Side-chain substitutions in a nanobody against a Halomonas META domain

A phenylalanine lies among leucines and a valine on the strands of a META domain-containing protein from Halomonas, with arginines and acidic residues nearby. This mixed surface is the target site for a nanobody.

Target sequence: MLAACSSAPKDTAETPVADDAKLYGPVVGERWNLLLVGTNERLSLPETPFFRIGKDGRVSGHDGCNRFTGRVQLGDNERIAFSELASTRMACPDQESVQRVTAMLENAYRYLIDHDRLVFFGPDSRVLGGWRQAN

Starting nanobody: EVQLQESGGGLVQAGGSLRLSCAASGRTFSIIAMGWFRQAPGKEREFVAEIRWSDGRTYYADSVKGRFTISRDNAKNTVYLQMNSLKPEDTAVYYCAALLRGEILQYYWGQGTQVTVSS

Backbone model:
Amino acid sequence: MLAACSSAPKDTAETPVADDAKLYGPVVGERWNLLLVGTNERLSLPETPFFRIGKDGRVSGHDGCNRFTGRVQLGDNERIAFSELASTRMACPDQESVQRVTAMLENAYRYLIDHDRLVFFGPDSRVLGGWRQAN
Amino acid sequence: EVQLQESGGGLVQAGGSLRLSCAASGRTFSIIAMGWFRQAPGKEREFVAEIRWSDGRTYYADSVKGRFTISRDNAKNTVYLQMNSLKPEDTAVYYCAALLRGEILQYYWGQGTQVTVSS
């Protein structure tokens, strides 16, 4: 007479999980819609570009033609860095404008938030563009 | 719109100091940041320092950290750049800049003031 044994999987080592570092701050969690590339250029794209930064350090959004995802890091003094941006590949009538949107994110170095406006600056502190918070 | 008037440039020996001032007039309530850029002959205009108007946070280019200090006087709508330990590489025209909130994100520029650092 043998009883069936039921056991949970066993691991020989428990890997401690440090508290996950979560992003926080005024840029995180909000949906940001593109206003301008540079200081004064409005783009005409099939969709208004937008993004949202999650607390997990991931960014998702739309580049005007395609959805994209990536990673983001935040640092002291409003330092920001986007990386690993990857998009879907739907046909796009204005790839040059899309490239300017994604280049703005790839070159972003510092941000400034004033009320519902977000401005990105490059490493040279020139304005790269601006976004408006979605309600 | 906003008008910007710089002052305080001049000739100084290496190791010396200058203090630049920039007074703003016009739509000053729309200013969200003020700062300084500089341009040496044959080079692109480069960022030097910025102060956020609402809370006074400051930002500096790496090449000037520890030597330059930006400050403001809200009552006078004036921003200052204290430039210490000047080097010949600091020689440039220095432009005051104001970033205004509005339908465009535009720096308004002053006319510039020459800073020359002799060795």

All structures and binding effects described here come from computational prediction, and none from an experiment. Each step makes one substitution in the reference, the best design so far. Residues are numbered sequentially along each chain, without an antibody numbering scheme.

At the start, the binder's CDR2 loop forms salt bridges with target Glu78 and Arg110. Its CDR3 loop lies across target Leu36, Val119 and Phe121 and makes another salt bridge, with Asp114.

1. The first substitution is Tyr59His in CDR2, where the tyrosine rests against target Asn77 and Arg110 and hydrogen bonds to Glu78. The calculation favors the change, and it enters the reference. Histidine keeps only the Arg110 contact, while binder Glu44 gains a salt bridge with target Arg126. The local contacts do not explain the gain, though the smaller ring may let the binder settle differently.

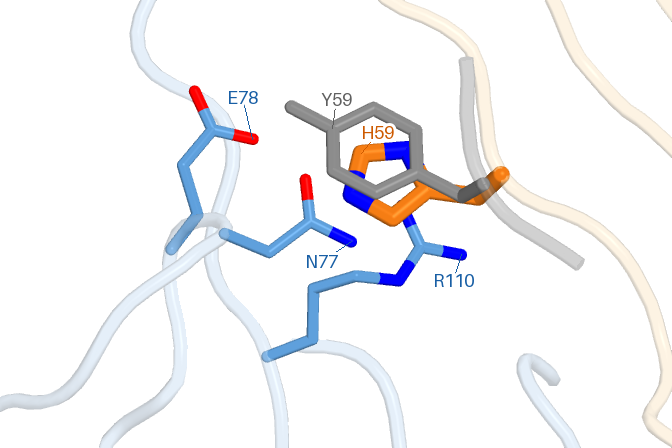
Tyr59His, with the old side chain in gray, the new one in orange, and target Asn77, Glu78 and Arg110 in blue. Dashes in these pictures mark polar contacts in a single prediction; the description keeps to bonds found in a majority of the models.

2. Ser54Arg lengthens a CDR2 residue that has no consistent contact with the target. The variant underperforms in silico, so serine stays. The arginine does reach target His115 with a hydrogen bond, but that bond may be too little to pay for ordering a long, flexible side chain.

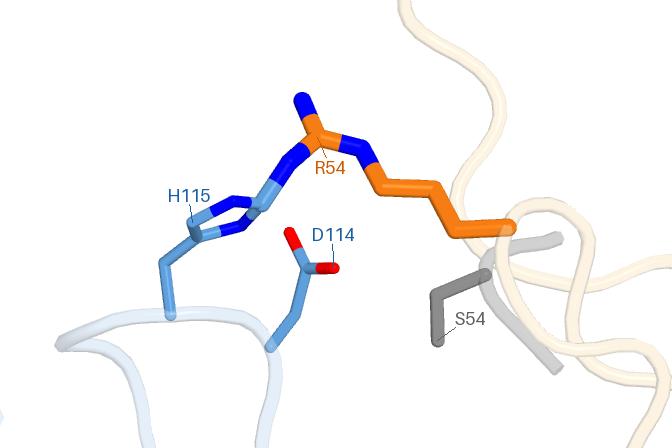
Ser54Arg beside target Asp114 and His115.

3. Ile32Ala shortens a CDR1 side chain that lies against target Leu112 and Asp114. This is expected to hurt badly, and the reference is unchanged. Alanine only grazes Asp114, and the backbone of binder Gly102 loses its hydrogen bond to target Arg117. The bulk of isoleucine probably fills space over the strand and helps to position CDR3.

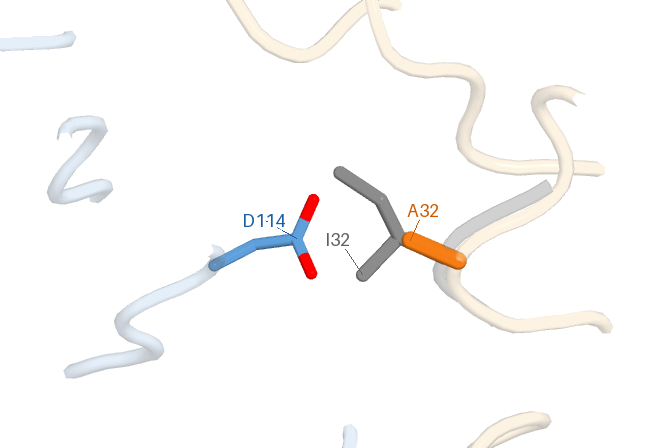
Ile32Ala near target Asp114, with the old binder superimposed on the new pose.

4. Next door, binder Ala33 makes only glancing contact with target Leu112, and Ala33Tyr puts an aromatic ring there. The substitution is strongly disfavored by the calculation and is dropped. No reliable binding arrangement emerges, so there are no new contacts to interpret. A plausible inference is that the position has too little room for tyrosine: a light contact need not mean an empty pocket.

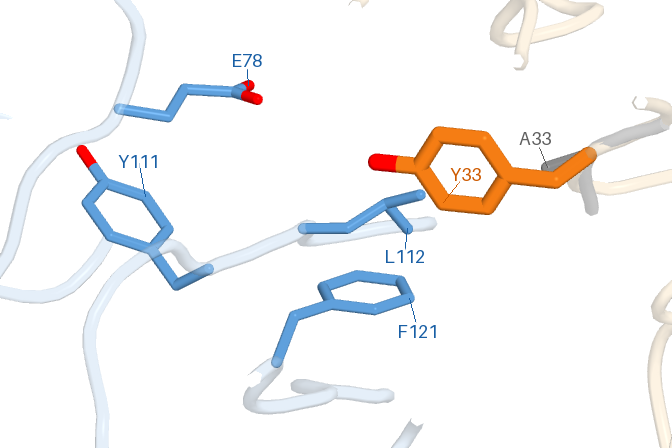
Ala33Tyr laid onto the earlier design's pose, with target Glu78, Tyr111, Leu112 and Phe121.

5. Tyr107Trp enlarges a CDR3 ring that leans on target Val127. The variant outperforms the reference in silico and replaces it. Tryptophan lies against target Phe121 and hydrogen bonds to the backbone of Ser125. Elsewhere, binder Phe37 meets target Ser125, binder Gln106 meets target Thr39, and binder Arg52 comes close to the like charge of target Arg110. The indole seems to suit this spot by offering both a broad nonpolar face and an NH donor.

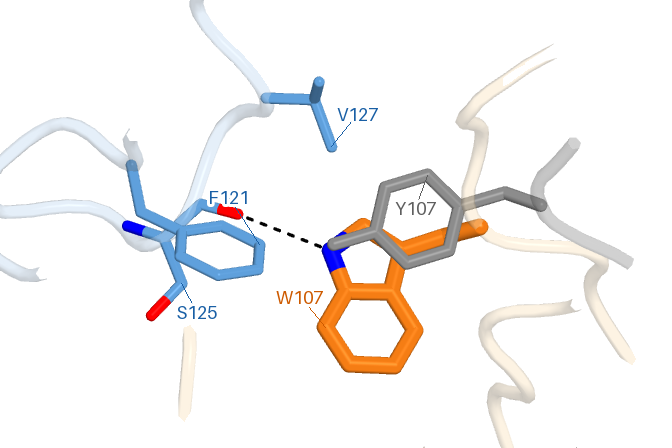
Tyr107Trp with target Phe121, Ser125 and Val127, the old binder overlaid on the new pose.

6. In the new reference, binder His59 touches target Asn77 and Arg110 and hydrogen bonds to Glu78 and the Asn77 backbone. His59Gln exchanges its ring for an amide. The calculation disfavors this, and histidine is retained. Glutamine preserves the backbone bond and the Arg110 contact but gives up the Glu78 bond and the packing against Asn77. Binder Leu99 gains contact with target Leu112, while binder Gly102 loses its bond to target Arg117. A flexible amide apparently reproduces only part of what the compact ring does.

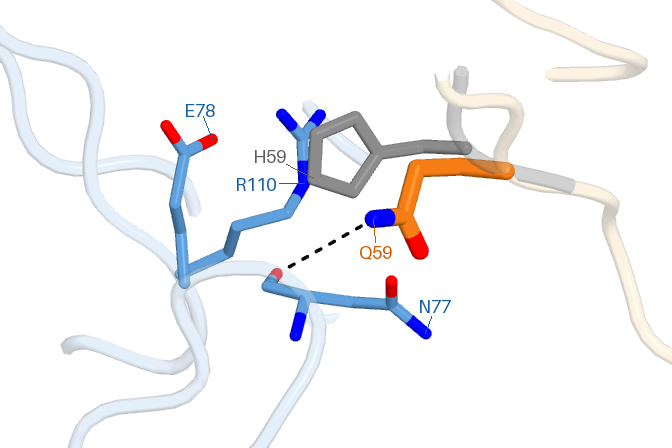
His59Gln among target Asn77, Glu78 and Arg110.

7. His59Glu places a negative charge at the same position, beside target Asn77, Glu78 and Arg110. It underperforms by a wide margin in silico and is set aside. Glutamate forms a salt bridge with target Arg79 but keeps none of the histidine's contacts. Packing is also lost between binder Arg52 and target Leu112, and between binder Arg57 and target Glu78. Repulsion from Glu78 may turn the carboxylate away and disturb the rest of CDR2.

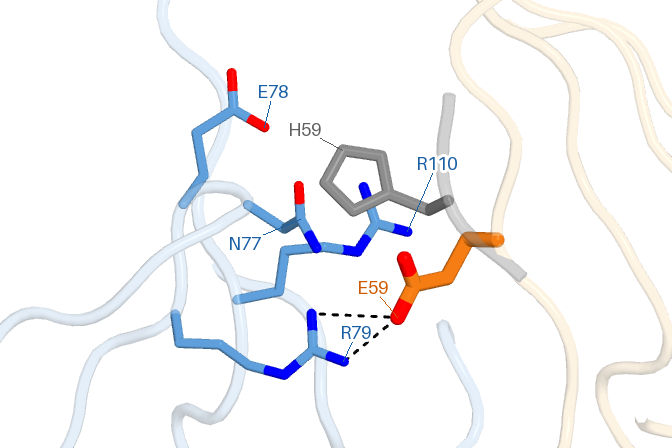
His59Glu with target Asn77, Glu78, Arg79 and Arg110.

8. Arg101His alters a CDR3 residue that lies along target Asp114 and forms a salt bridge with it. The change is expected to hurt, so arginine remains. Histidine rests against target Arg117 instead, and the bridge is gone. Being shorter and mostly uncharged at neutral pH, it is probably a poor partner for the aspartate.

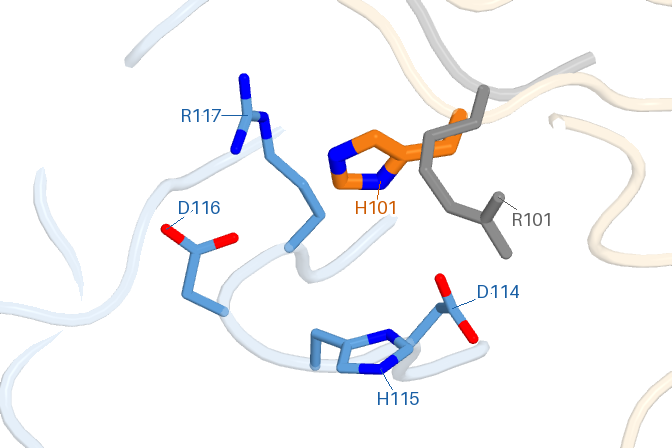
Arg101His near target Asp114, His115, Asp116 and Arg117.

9. Leu105 in CDR3 contacts target Leu36 and Val119 and shares a backbone hydrogen bond with Thr39. Leu105Pro is favored by the calculation and is carried forward. Proline keeps only the Val119 contact, but its neighbors gain: Glu103 now touches target Leu36, Ile104 reaches target Leu35, and the backbone bond to target Arg117 passes from Gly102 to Glu103. Proline restricts backbone rotation and may hold the loop in a shape that fits the strands, outweighing what is lost at its own position.

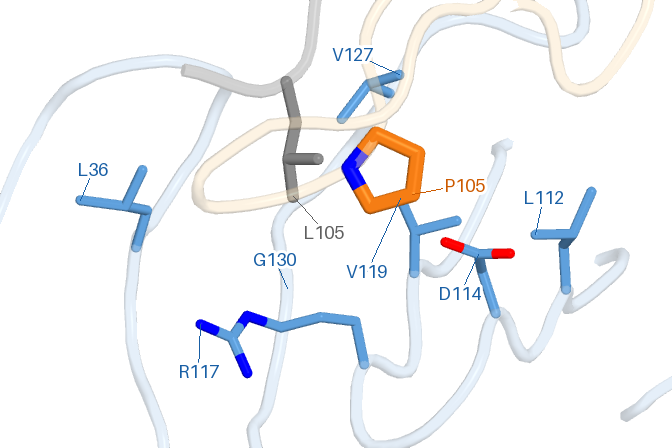
Leu105Pro with surrounding target residues, including Leu36, Arg117 and Val119.

10. Glu103Arg reverses the charge of a CDR3 residue that forms a salt bridge with target Arg42, in addition to its Leu36 and Arg117 contacts. The calculation is essentially indifferent, and the reference keeps glutamate. Arginine retains the Leu36 packing and the backbone bond to Arg117, although it now faces a like charge in Arg42. This suggests that the position works through its backbone and the nonpolar part of its side chain, with little net contribution from the salt bridge.

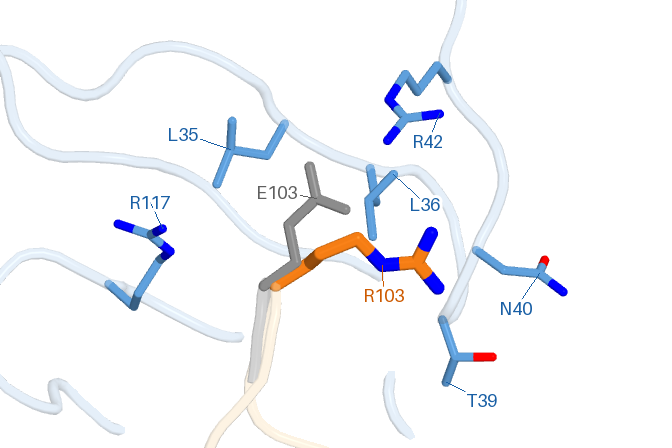
Glu103Arg with nearby target residues, including Leu36, Arg42 and Arg117.

11. Arg52 in CDR2 pairs with target Glu78 and touches Leu112, while sitting near the positive Arg110. Arg52Tyr removes its charge. The variant underperforms in silico and is not kept. Tyrosine holds only the Leu112 contact; binder His59 also loses its bond to the target Asn77 backbone, and binder Trp107 leaves target Phe121. The bridge to Glu78 appears to be worth more than any relief from repulsion.

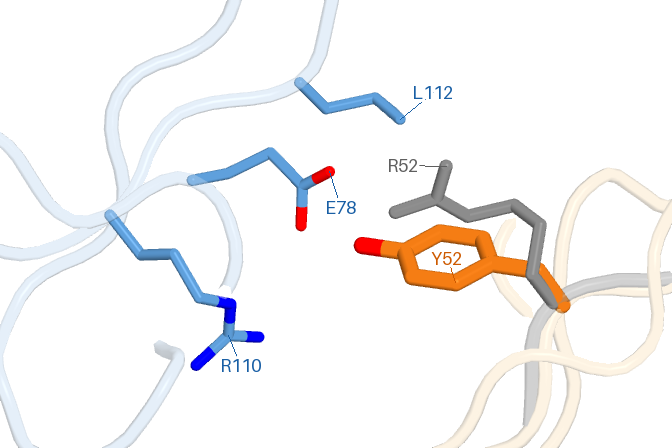
Arg52Tyr beside target Glu78, Arg110 and Leu112.

12. Trp107Tyr restores the starting residue where tryptophan contacts target Phe121 and the Ser125 backbone, this time with Pro105 in the loop. The calculation disfavors it heavily, and tryptophan stays. Tyrosine reaches Phe121 but makes no bond to Ser125, and binder His59 loses its hold on target Arg110 and the Asn77 backbone. In line with step 5, the indole probably anchors the binder in a way that also benefits CDR2.

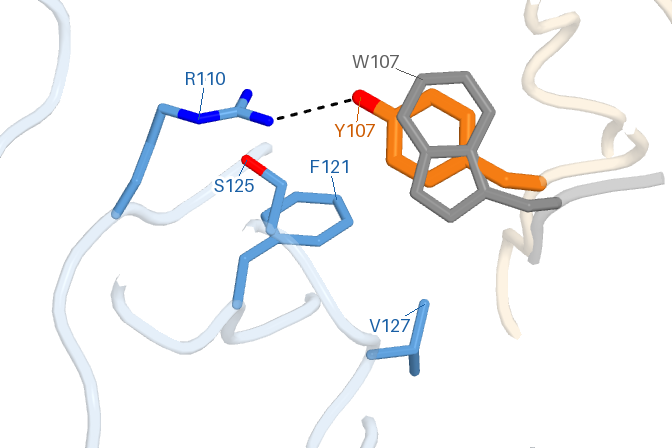
Trp107Tyr with target Arg110, Phe121, Ser125 and Val127.

13. Arg101Lys puts a different positive side chain opposite target Asp114, the arginine's salt bridge partner. Lysine is expected to hurt and is not adopted. It makes the same packing contact and salt bridge, so the contacts do not account for the difference. Together with step 8, the result may reflect a preference for the flat guanidinium group and its wider choice of hydrogen bonds.

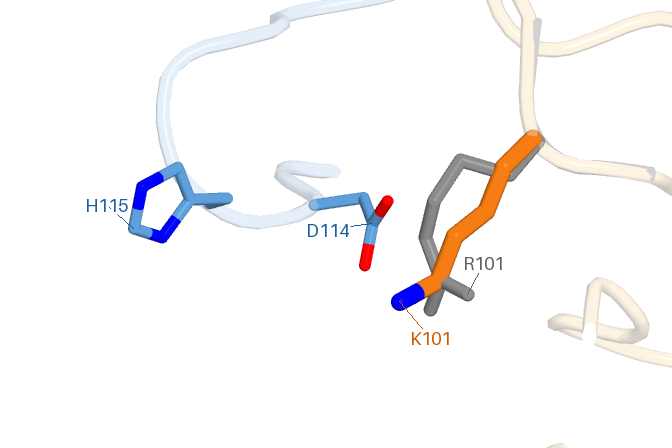
Arg101Lys next to target Asp114 and His115.

14. Glu50Pro replaces the CDR2 residue that forms a salt bridge with target Arg110. In silico the variant underperforms, leaving the reference as it is. Proline makes no lasting target contact, binder Arg52 parts from target Leu112, and binder His59 loses its bond to target Asn77. Loss of the charge pair is a likely cause, although proline may also distort the local backbone.

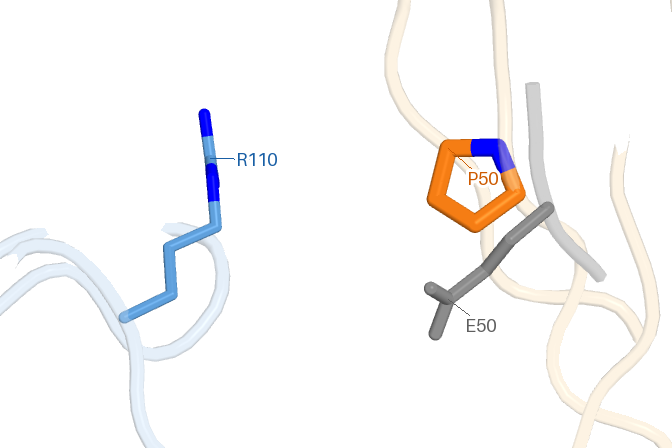
Glu50Pro and target Arg110.

15. Ile104Tyr changes a CDR3 side chain that nestles against target Leu35, Leu36, Gly129 and Gly130. It is expected to hurt severely, and isoleucine is retained. Tyrosine touches Leu36 and Asn40, abandoning Leu35 and both glycines. Binder Leu99 loses target Phe121 and binder Glu103 loses target Leu36, although binder Gly102 regains its bond to target Arg117. The glycines probably leave a shallow hollow that accepts a branched aliphatic group but cannot seat a long, polar-tipped ring.

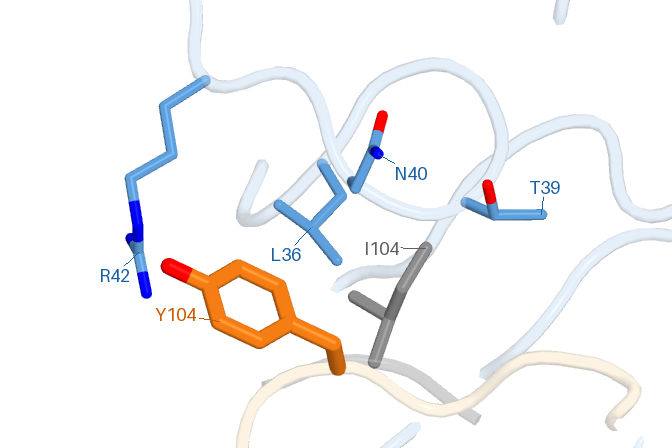
Ile104Tyr with target Leu36, Thr39, Asn40 and Arg42, the old binder placed on the new pose.

16. Trp107Phe offers a purely nonpolar ring in place of the indole that engages target Phe121 and Ser125. The substitution is strongly disfavored by the calculation and is discarded. Phenylalanine contacts target Phe121 and Val127, but its ring has no donor for the Ser125 backbone. Binder His59, Glu103 and Ile104 also lose interactions with target Asn77, Leu36 and Gly129, respectively. An aromatic ring alone seems insufficient, though these variants cannot separate tryptophan's size from its hydrogen bond.

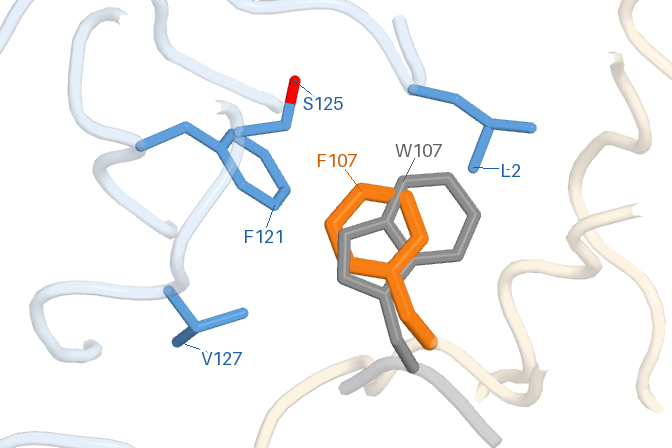
Trp107Phe with target Leu2, Phe121, Ser125 and Val127.

The best design is the reference established in step 9, carrying Tyr59His, Leu105Pro and Tyr107Trp. It far outperforms the starting nanobody in silico, and its interface is predicted with confidence.

Final nanobody: EVQLQESGGGLVQAGGSLRLSCAASGRTFSIIAMGWFRQAPGKEREFVAEIRWSDGRTHYADSVKGRFTISRDNAKNTVYLQMNSLKPEDTAVYYCAALLRGEIPQWYWGQGTQVTVSS

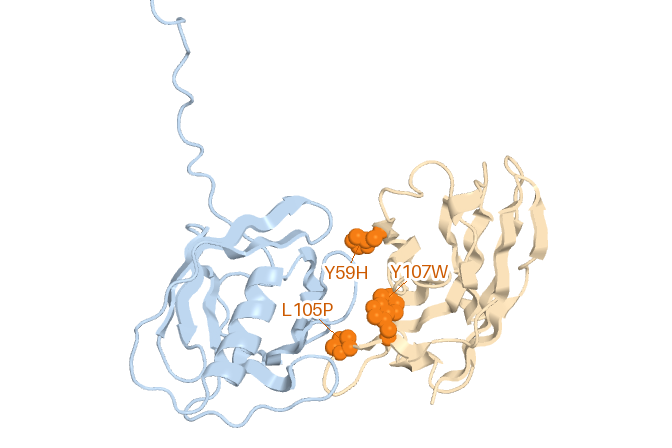
The final complex, with the target in pale blue, the binder in pale orange, and the side chains that differ from the start as orange spheres.

For this target, the predictions favor a CDR3 that fits closely over the nonpolar strands. It does best with tryptophan at binder position 107, against target Phe121 and the Ser125 backbone; isoleucine at 104, against target Leu35, Leu36, Gly129 and Gly130; and proline at 105, over target Val119. In CDR1, the bulk of Ile32 is preferred against target Leu112 and Asp114, with a small residue beside it at 33.

Around this core, the predictions favor matched charges: binder Glu50 with target Arg110, binder Arg52 with target Glu78, and binder Arg101, in preference to lysine or histidine, with target Asp114. Histidine is the best of the residues tried at binder position 59, while 103 tolerates either glutamate or arginine. The changes most strongly disfavored in the binder are tyrosine at 33 or 104, alanine at 32, glutamate at 59 and a smaller ring at 107. Proline at 50 and arginine at 54 are also predicted to be worth avoiding.